The target is the tRNA threonylcarbamoyladenosine biosynthesis protein TsaE from Pelagibacterium.

Target sequence: MPIVFAPDEKATEAIGTTIAHHLLPGDVVTLEGDLGVGKSALARAIIRARLGDRDLEVPSPSFAIIQPYPGILHADLYRISEEAELDELGLLDDEAAILLVEWPQRAPSLFSRSGLRIGIAMAPDKDGRLITLETLGREAGDLVAALAPWQHQSPQ

Starting minibinder sequence: SEYEKLVKTRERILKYLNRKLKETIDAKASGARPAADADALIREIRAQLALNTRVHAQYFALWERELQ

All structures and changes in binding described here are computed predictions, and none has been checked by experiment.

The first mutant, p.Ile13Val + p.Arg19Pro, comes out behind the starting design in the prediction. On the binder's first helix, Ile13 rests against target Ile66 and Pro68, while Arg19 forms a salt bridge with target Glu88. The mutant cannot be placed reliably on the target, so its contacts are unknown. Proline removes the charge and may distort the helix, but neither mutation is tested alone. The starting design remains the parent, the best design so far.

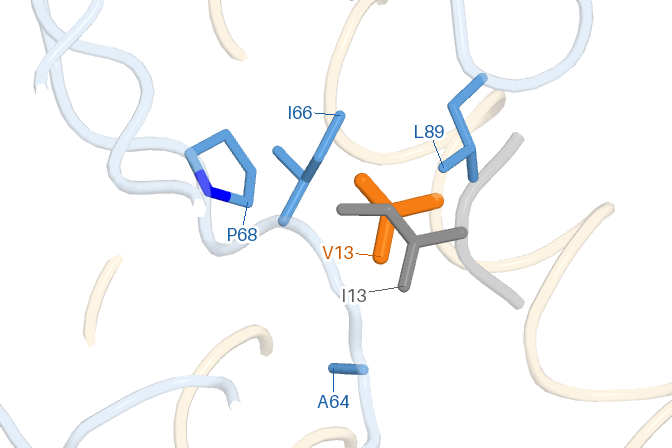
Binder p.Ile13Val, with the old side chain gray, the new one orange, and target Ala64, Ile66, Pro68 and Leu89 blue. The close-ups each come from a single predicted structure, whose polar contacts are dashed; the text goes by what most predictions agree on, which may be fewer bonds.

With p.Glu2Asn, predicted binding is essentially unchanged, and the parent stays. Binder Glu2, at the start of the first helix, hydrogen-bonds to the backbone of target Gly71 but lies near the similarly charged target Asp94. Asparagine makes no lasting contact, so the loss of the bond may offset the relief from repulsion.

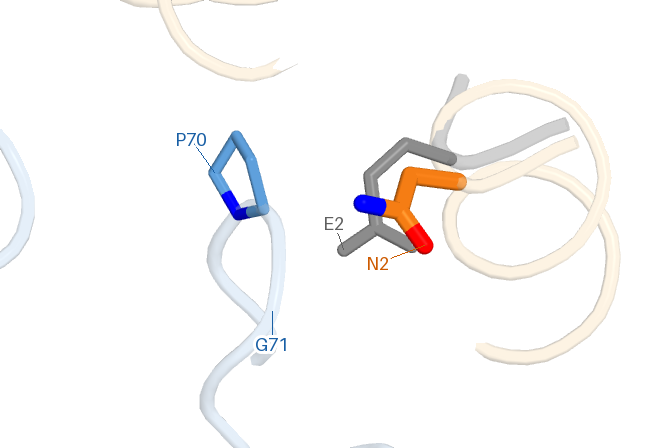
Binder p.Glu2Asn beside target Pro70 and Gly71.

The mutation p.Val55Leu comes out ahead in the prediction and is carried forward. On the second helix, binder Val55 touches target Pro59 and Tyr69, whereas leucine touches only Pro59. The longer nonpolar side chain may fit better against the proline ring, although the contacts alone do not explain the gain.

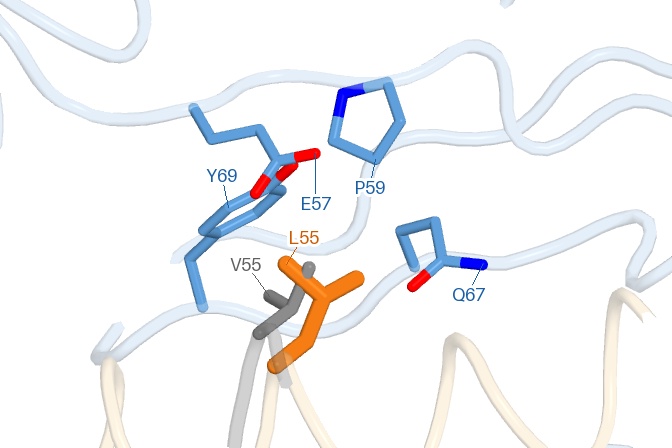
Binder p.Val55Leu among target Glu57, Pro59, Gln67 and Tyr69.

Combining p.Leu41Tyr + p.Tyr59Lys leaves the prediction level with the new parent, and neither is kept. Binder Leu41 lies against target Phe63, while its replacement meets target Arg79. At binder position 59, lysine preserves the hydrogen bonds to target Gln67 and the Pro68 backbone but gives up packing with target Tyr69. These second-helix mutations could each be neutral, or they could cancel.

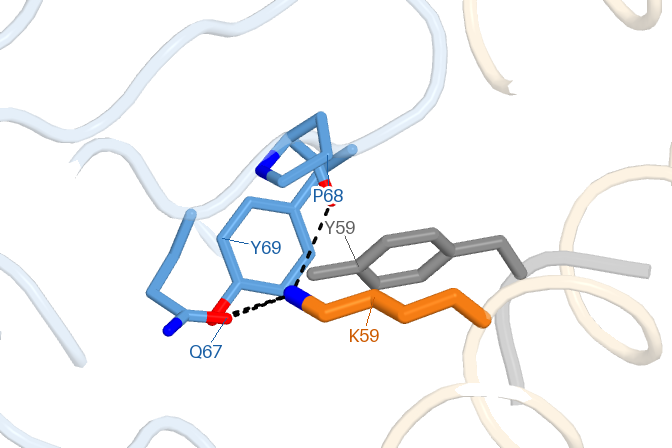
Binder p.Tyr59Lys with target Gln67, Pro68 and Tyr69.

For p.Glu44Trp, the prediction is roughly a tie, so the parent stands. Binder Glu44, on the second helix, contacts target Phe63, whereas the bulky tryptophan lies against target Ile65 and Arg79. The binder shifts, gaining contacts through its residues 10, 12 and 17 and losing others through residues 2 and 5, in what appears to be an even exchange.

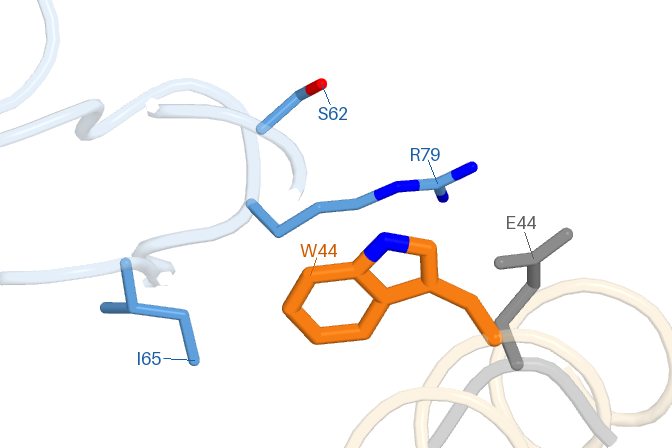
Binder p.Glu44Trp near target Ser62, Ile65 and Arg79, with the old binder laid onto the new pose.

The p.Gln58Arg mutant is predicted to bind about as well as the parent and is set aside. Both side chains reach from the second helix to target Leu56, and arginine adds a salt bridge with target Asp53. Losses elsewhere, including the bridge from binder Lys20 to target Glu85, may absorb that benefit.

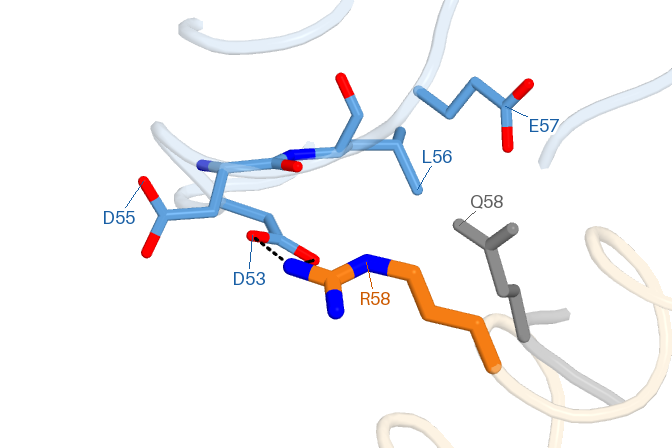
Binder p.Gln58Arg with target Asp53, Asp55, Leu56 and Glu57.

Introducing p.Arg54Asn puts the design behind in the prediction. Binder Arg54, on the second helix, forms a salt bridge with target Glu57, while the shorter, neutral asparagine finds no stable partner. Losing this charge pair probably accounts for the decline, and arginine is retained.

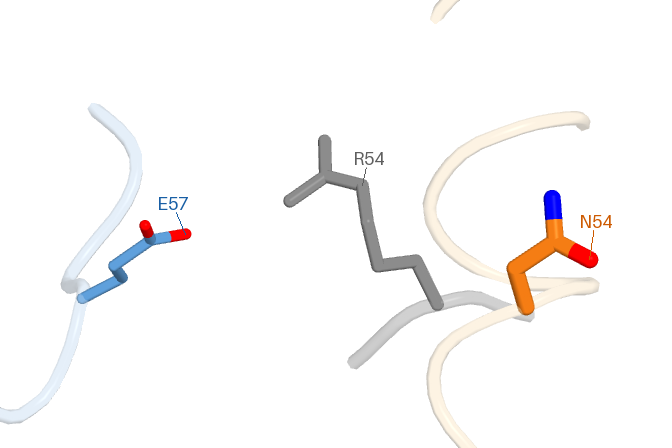
Binder p.Arg54Asn opposite target Glu57.

The p.Glu2Asp mutant comes out even with the parent in the prediction and is not kept. Aspartate retains the negative charge but has less reach, and it neither bonds to target Gly71 nor stays near target Asp94. Like asparagine, it suggests that binder position 2 contributes little on balance.

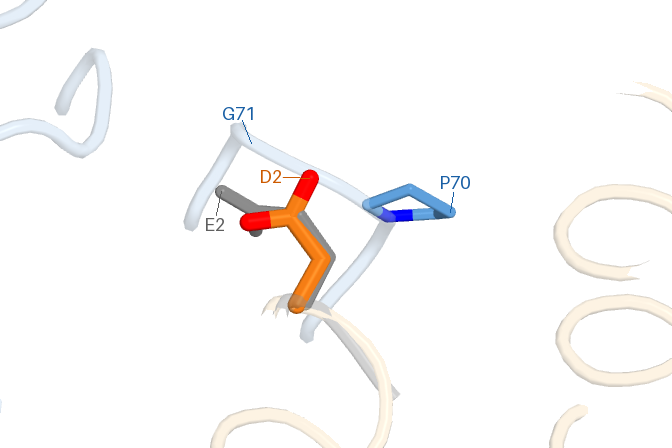
Binder p.Glu2Asp beside target Pro70 and Gly71.

With p.Leu41Glu, the design comes out far ahead in the prediction and becomes the parent. Glutamate lies against target Phe63, as leucine does. Elsewhere, binder Arg10 gains a hydrogen bond to target Gln67 and packing with target Pro68, and binder Ile13 reaches target Ala64. Some packing is lost, including that of binder Leu55 with target Pro59. An acid may suit the neighbourhood of target Arg79, which tyrosine reaches from this position, but no such salt bridge appears, and the local contacts do not explain so large a gain.

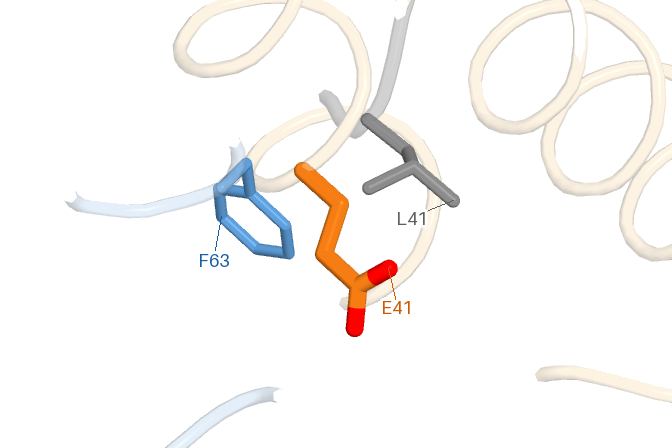
Binder p.Leu41Glu next to target Phe63.

The mutation p.Gln48Ser makes no appreciable difference to the prediction, and the parent is unchanged. Binder Gln48, on the second helix, rests on target Ser62, whereas the smaller serine only grazes target Pro61 and Ala64. The glutamine contact therefore seems dispensable.

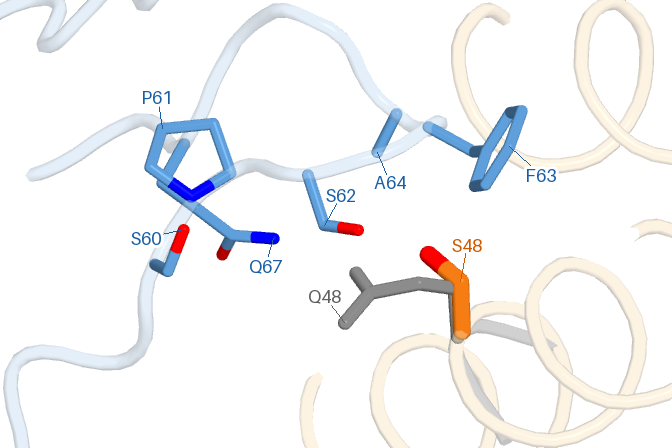
Binder p.Gln48Ser alongside target Ser60 to Ala64 and Gln67.

The pair p.Leu6Val + p.Gln48Ser comes out ahead in the prediction, and both mutations pass into the parent. On the first helix, valine keeps leucine's contacts with target Pro68, Tyr69 and Pro70, while binder Ser48 again only brushes the surface. Binder Glu2 and Tyr3 now meet target Pro70, and binder Lys5 settles against target Asp94. Since the serine alone is neutral, the gain probably depends on valine, whose smaller size may let this end of the helix sit closer. A joint effect remains possible.

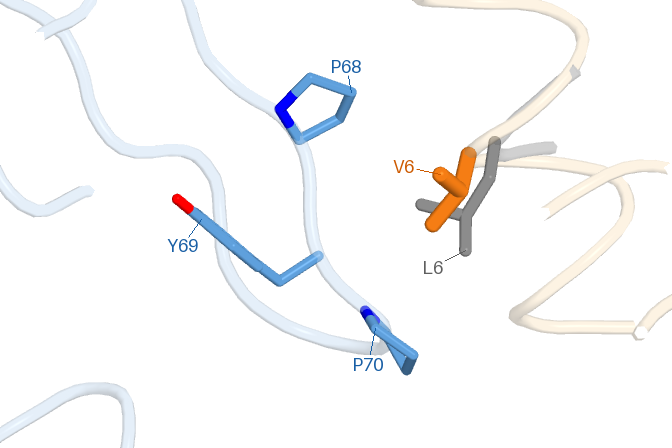
Binder p.Leu6Val with target Pro68, Tyr69 and Pro70.

The p.Leu17Tyr + p.Arg19Lys mutant falls behind in the prediction and is dropped. Binder Tyr17 keeps leucine's packing with target Phe63 and Ala64 and adds a hydrogen bond to the Phe63 backbone. Binder Arg19 pairs with target Glu85 and Glu88, but lysine holds only Glu88. Neighbouring binder residues Ile13, Tyr16 and Lys20 also lose contacts. Either the larger ring or the loss of arginine's broad charged group could be responsible.

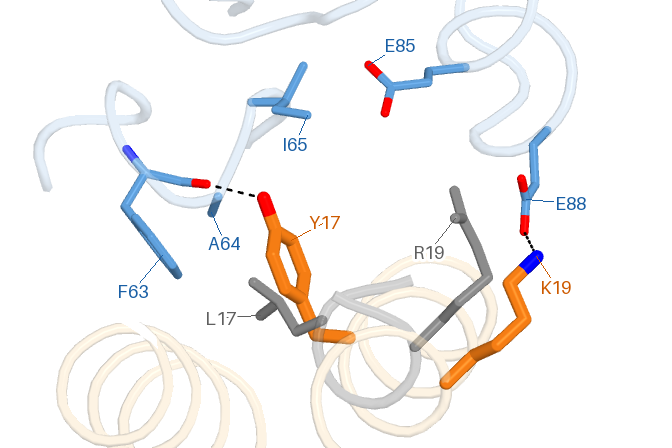
Binder p.Leu17Tyr + p.Arg19Lys with target Phe63, Ala64, Ile65, Glu85 and Glu88.

For p.Tyr16His, predicted binding is on a par with the parent, which is retained. Binder Tyr16, on the first helix, lies across target Ile65, Glu85, Glu88 and Leu89 and hydrogen-bonds to Glu85. The smaller histidine ring loses that bond and the Glu88 contact. A new salt bridge from binder Glu44 to target Arg79 may help compensate.

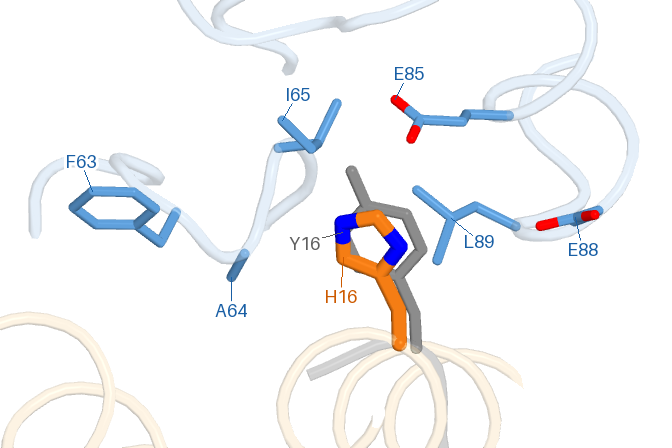
Binder p.Tyr16His facing target Ile65, Glu85, Glu88 and Leu89.

At the same position, p.Tyr16Asn also comes out level in the prediction and is not adopted. Asparagine keeps the hydrogen bond to target Glu85 and contact with Glu85 and Leu89, and binder Glu44 again pairs with target Arg79. An aromatic ring thus seems unnecessary here.

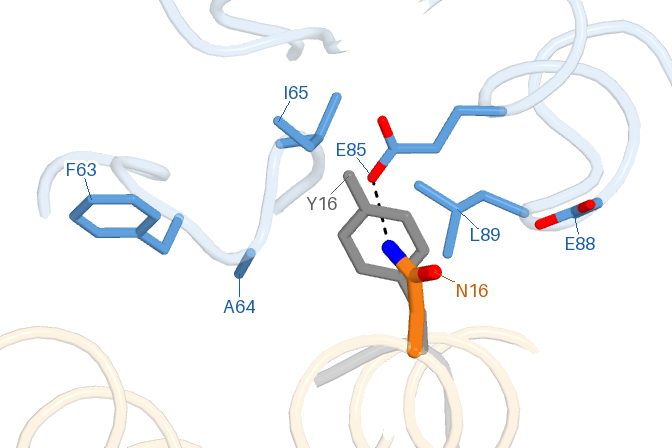
Binder p.Tyr16Asn facing target Ile65, Glu85, Glu88 and Leu89.

Made on the current parent, p.Glu44Trp comes out behind in the prediction and is discarded. Where glutamate touches only target Phe63, tryptophan also reaches target Ser62, Ile65 and Arg79 and bonds to the Ser62 backbone. However, binder Ile13 loses target Ala64, and binder Leu17 loses both Phe63 and Ala64. The large ring may displace first-helix packing that this parent relies on, which could explain why the earlier parent tolerates it.

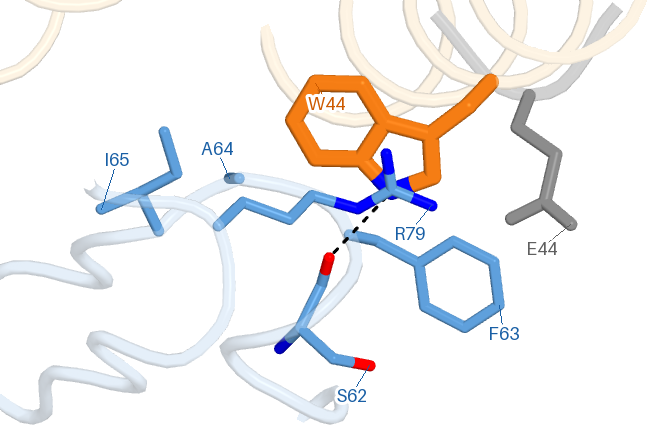
Binder p.Glu44Trp among target Ser62, Phe63, Ala64, Ile65 and Arg79.

The p.Ile13Thr mutant roughly matches the parent in the prediction and does not replace it. Binder Ile13 touches target Ala64, Ile66, Pro68 and Leu89, while the smaller, more polar threonine keeps only Ala64. The contacts do not explain why this loss costs so little.

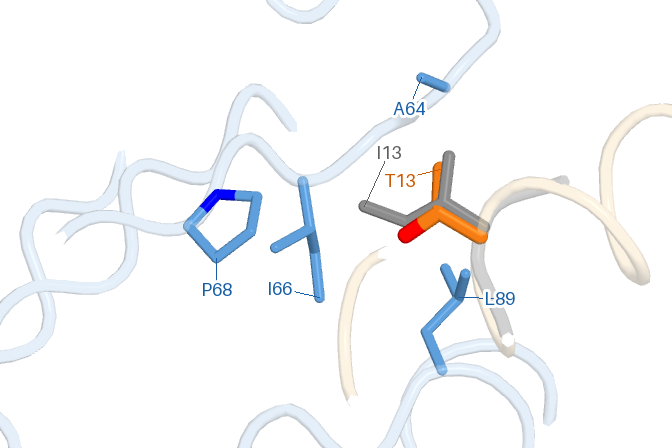
Binder p.Ile13Thr with target Ala64, Ile66, Pro68 and Leu89.

The best design overall carries p.Leu6Val + p.Leu41Glu + p.Gln48Ser + p.Val55Leu. It comes out far ahead of the starting design in the prediction, with a confidently modelled interface.

Final sequence: SEYEKVVKTRERILKYLNRKLKETIDAKASGARPAADADAEIREIRASLALNTRLHAQYFALWERELQ

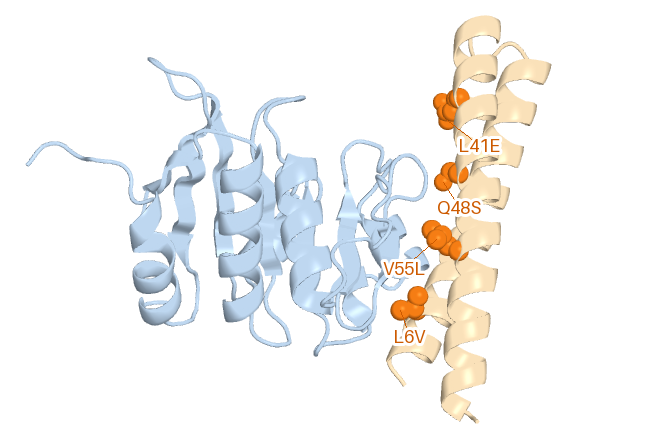
The final complex, with the target pale blue, the binder pale orange and the side chains that differ from the start as orange spheres.

Against TsaE, the predictions favor a binder that covers the target's nonpolar stretch from Phe63 to Pro70 and offers positive charges to the surrounding acids. Binder Val6, Ile13, Leu17 and Ile45 supply aliphatic packing, while Arg10 and Asn52 hydrogen-bond to target Gln67. Binder Lys5, Arg12, Arg19 and Lys20 meet the acidic patch of target Glu85, Glu88, Asp93 and Asp94, and binder Arg54 pairs with target Glu57.

The strongest predicted preference is for glutamate at binder position 41, followed by leucine at 55 and valine at 6, the latter together with serine at 48. Positions 2, 13 and 16 tolerate smaller polar residues. The predictions argue against asparagine at 54, tryptophan at 44 in the improved interface, and the pairs Val13 with Pro19 and Tyr17 with Lys19, both of which remove Arg19. Additional contacts at one position are not enough to improve predicted binding, and should be weighed against what the rest of the interface loses.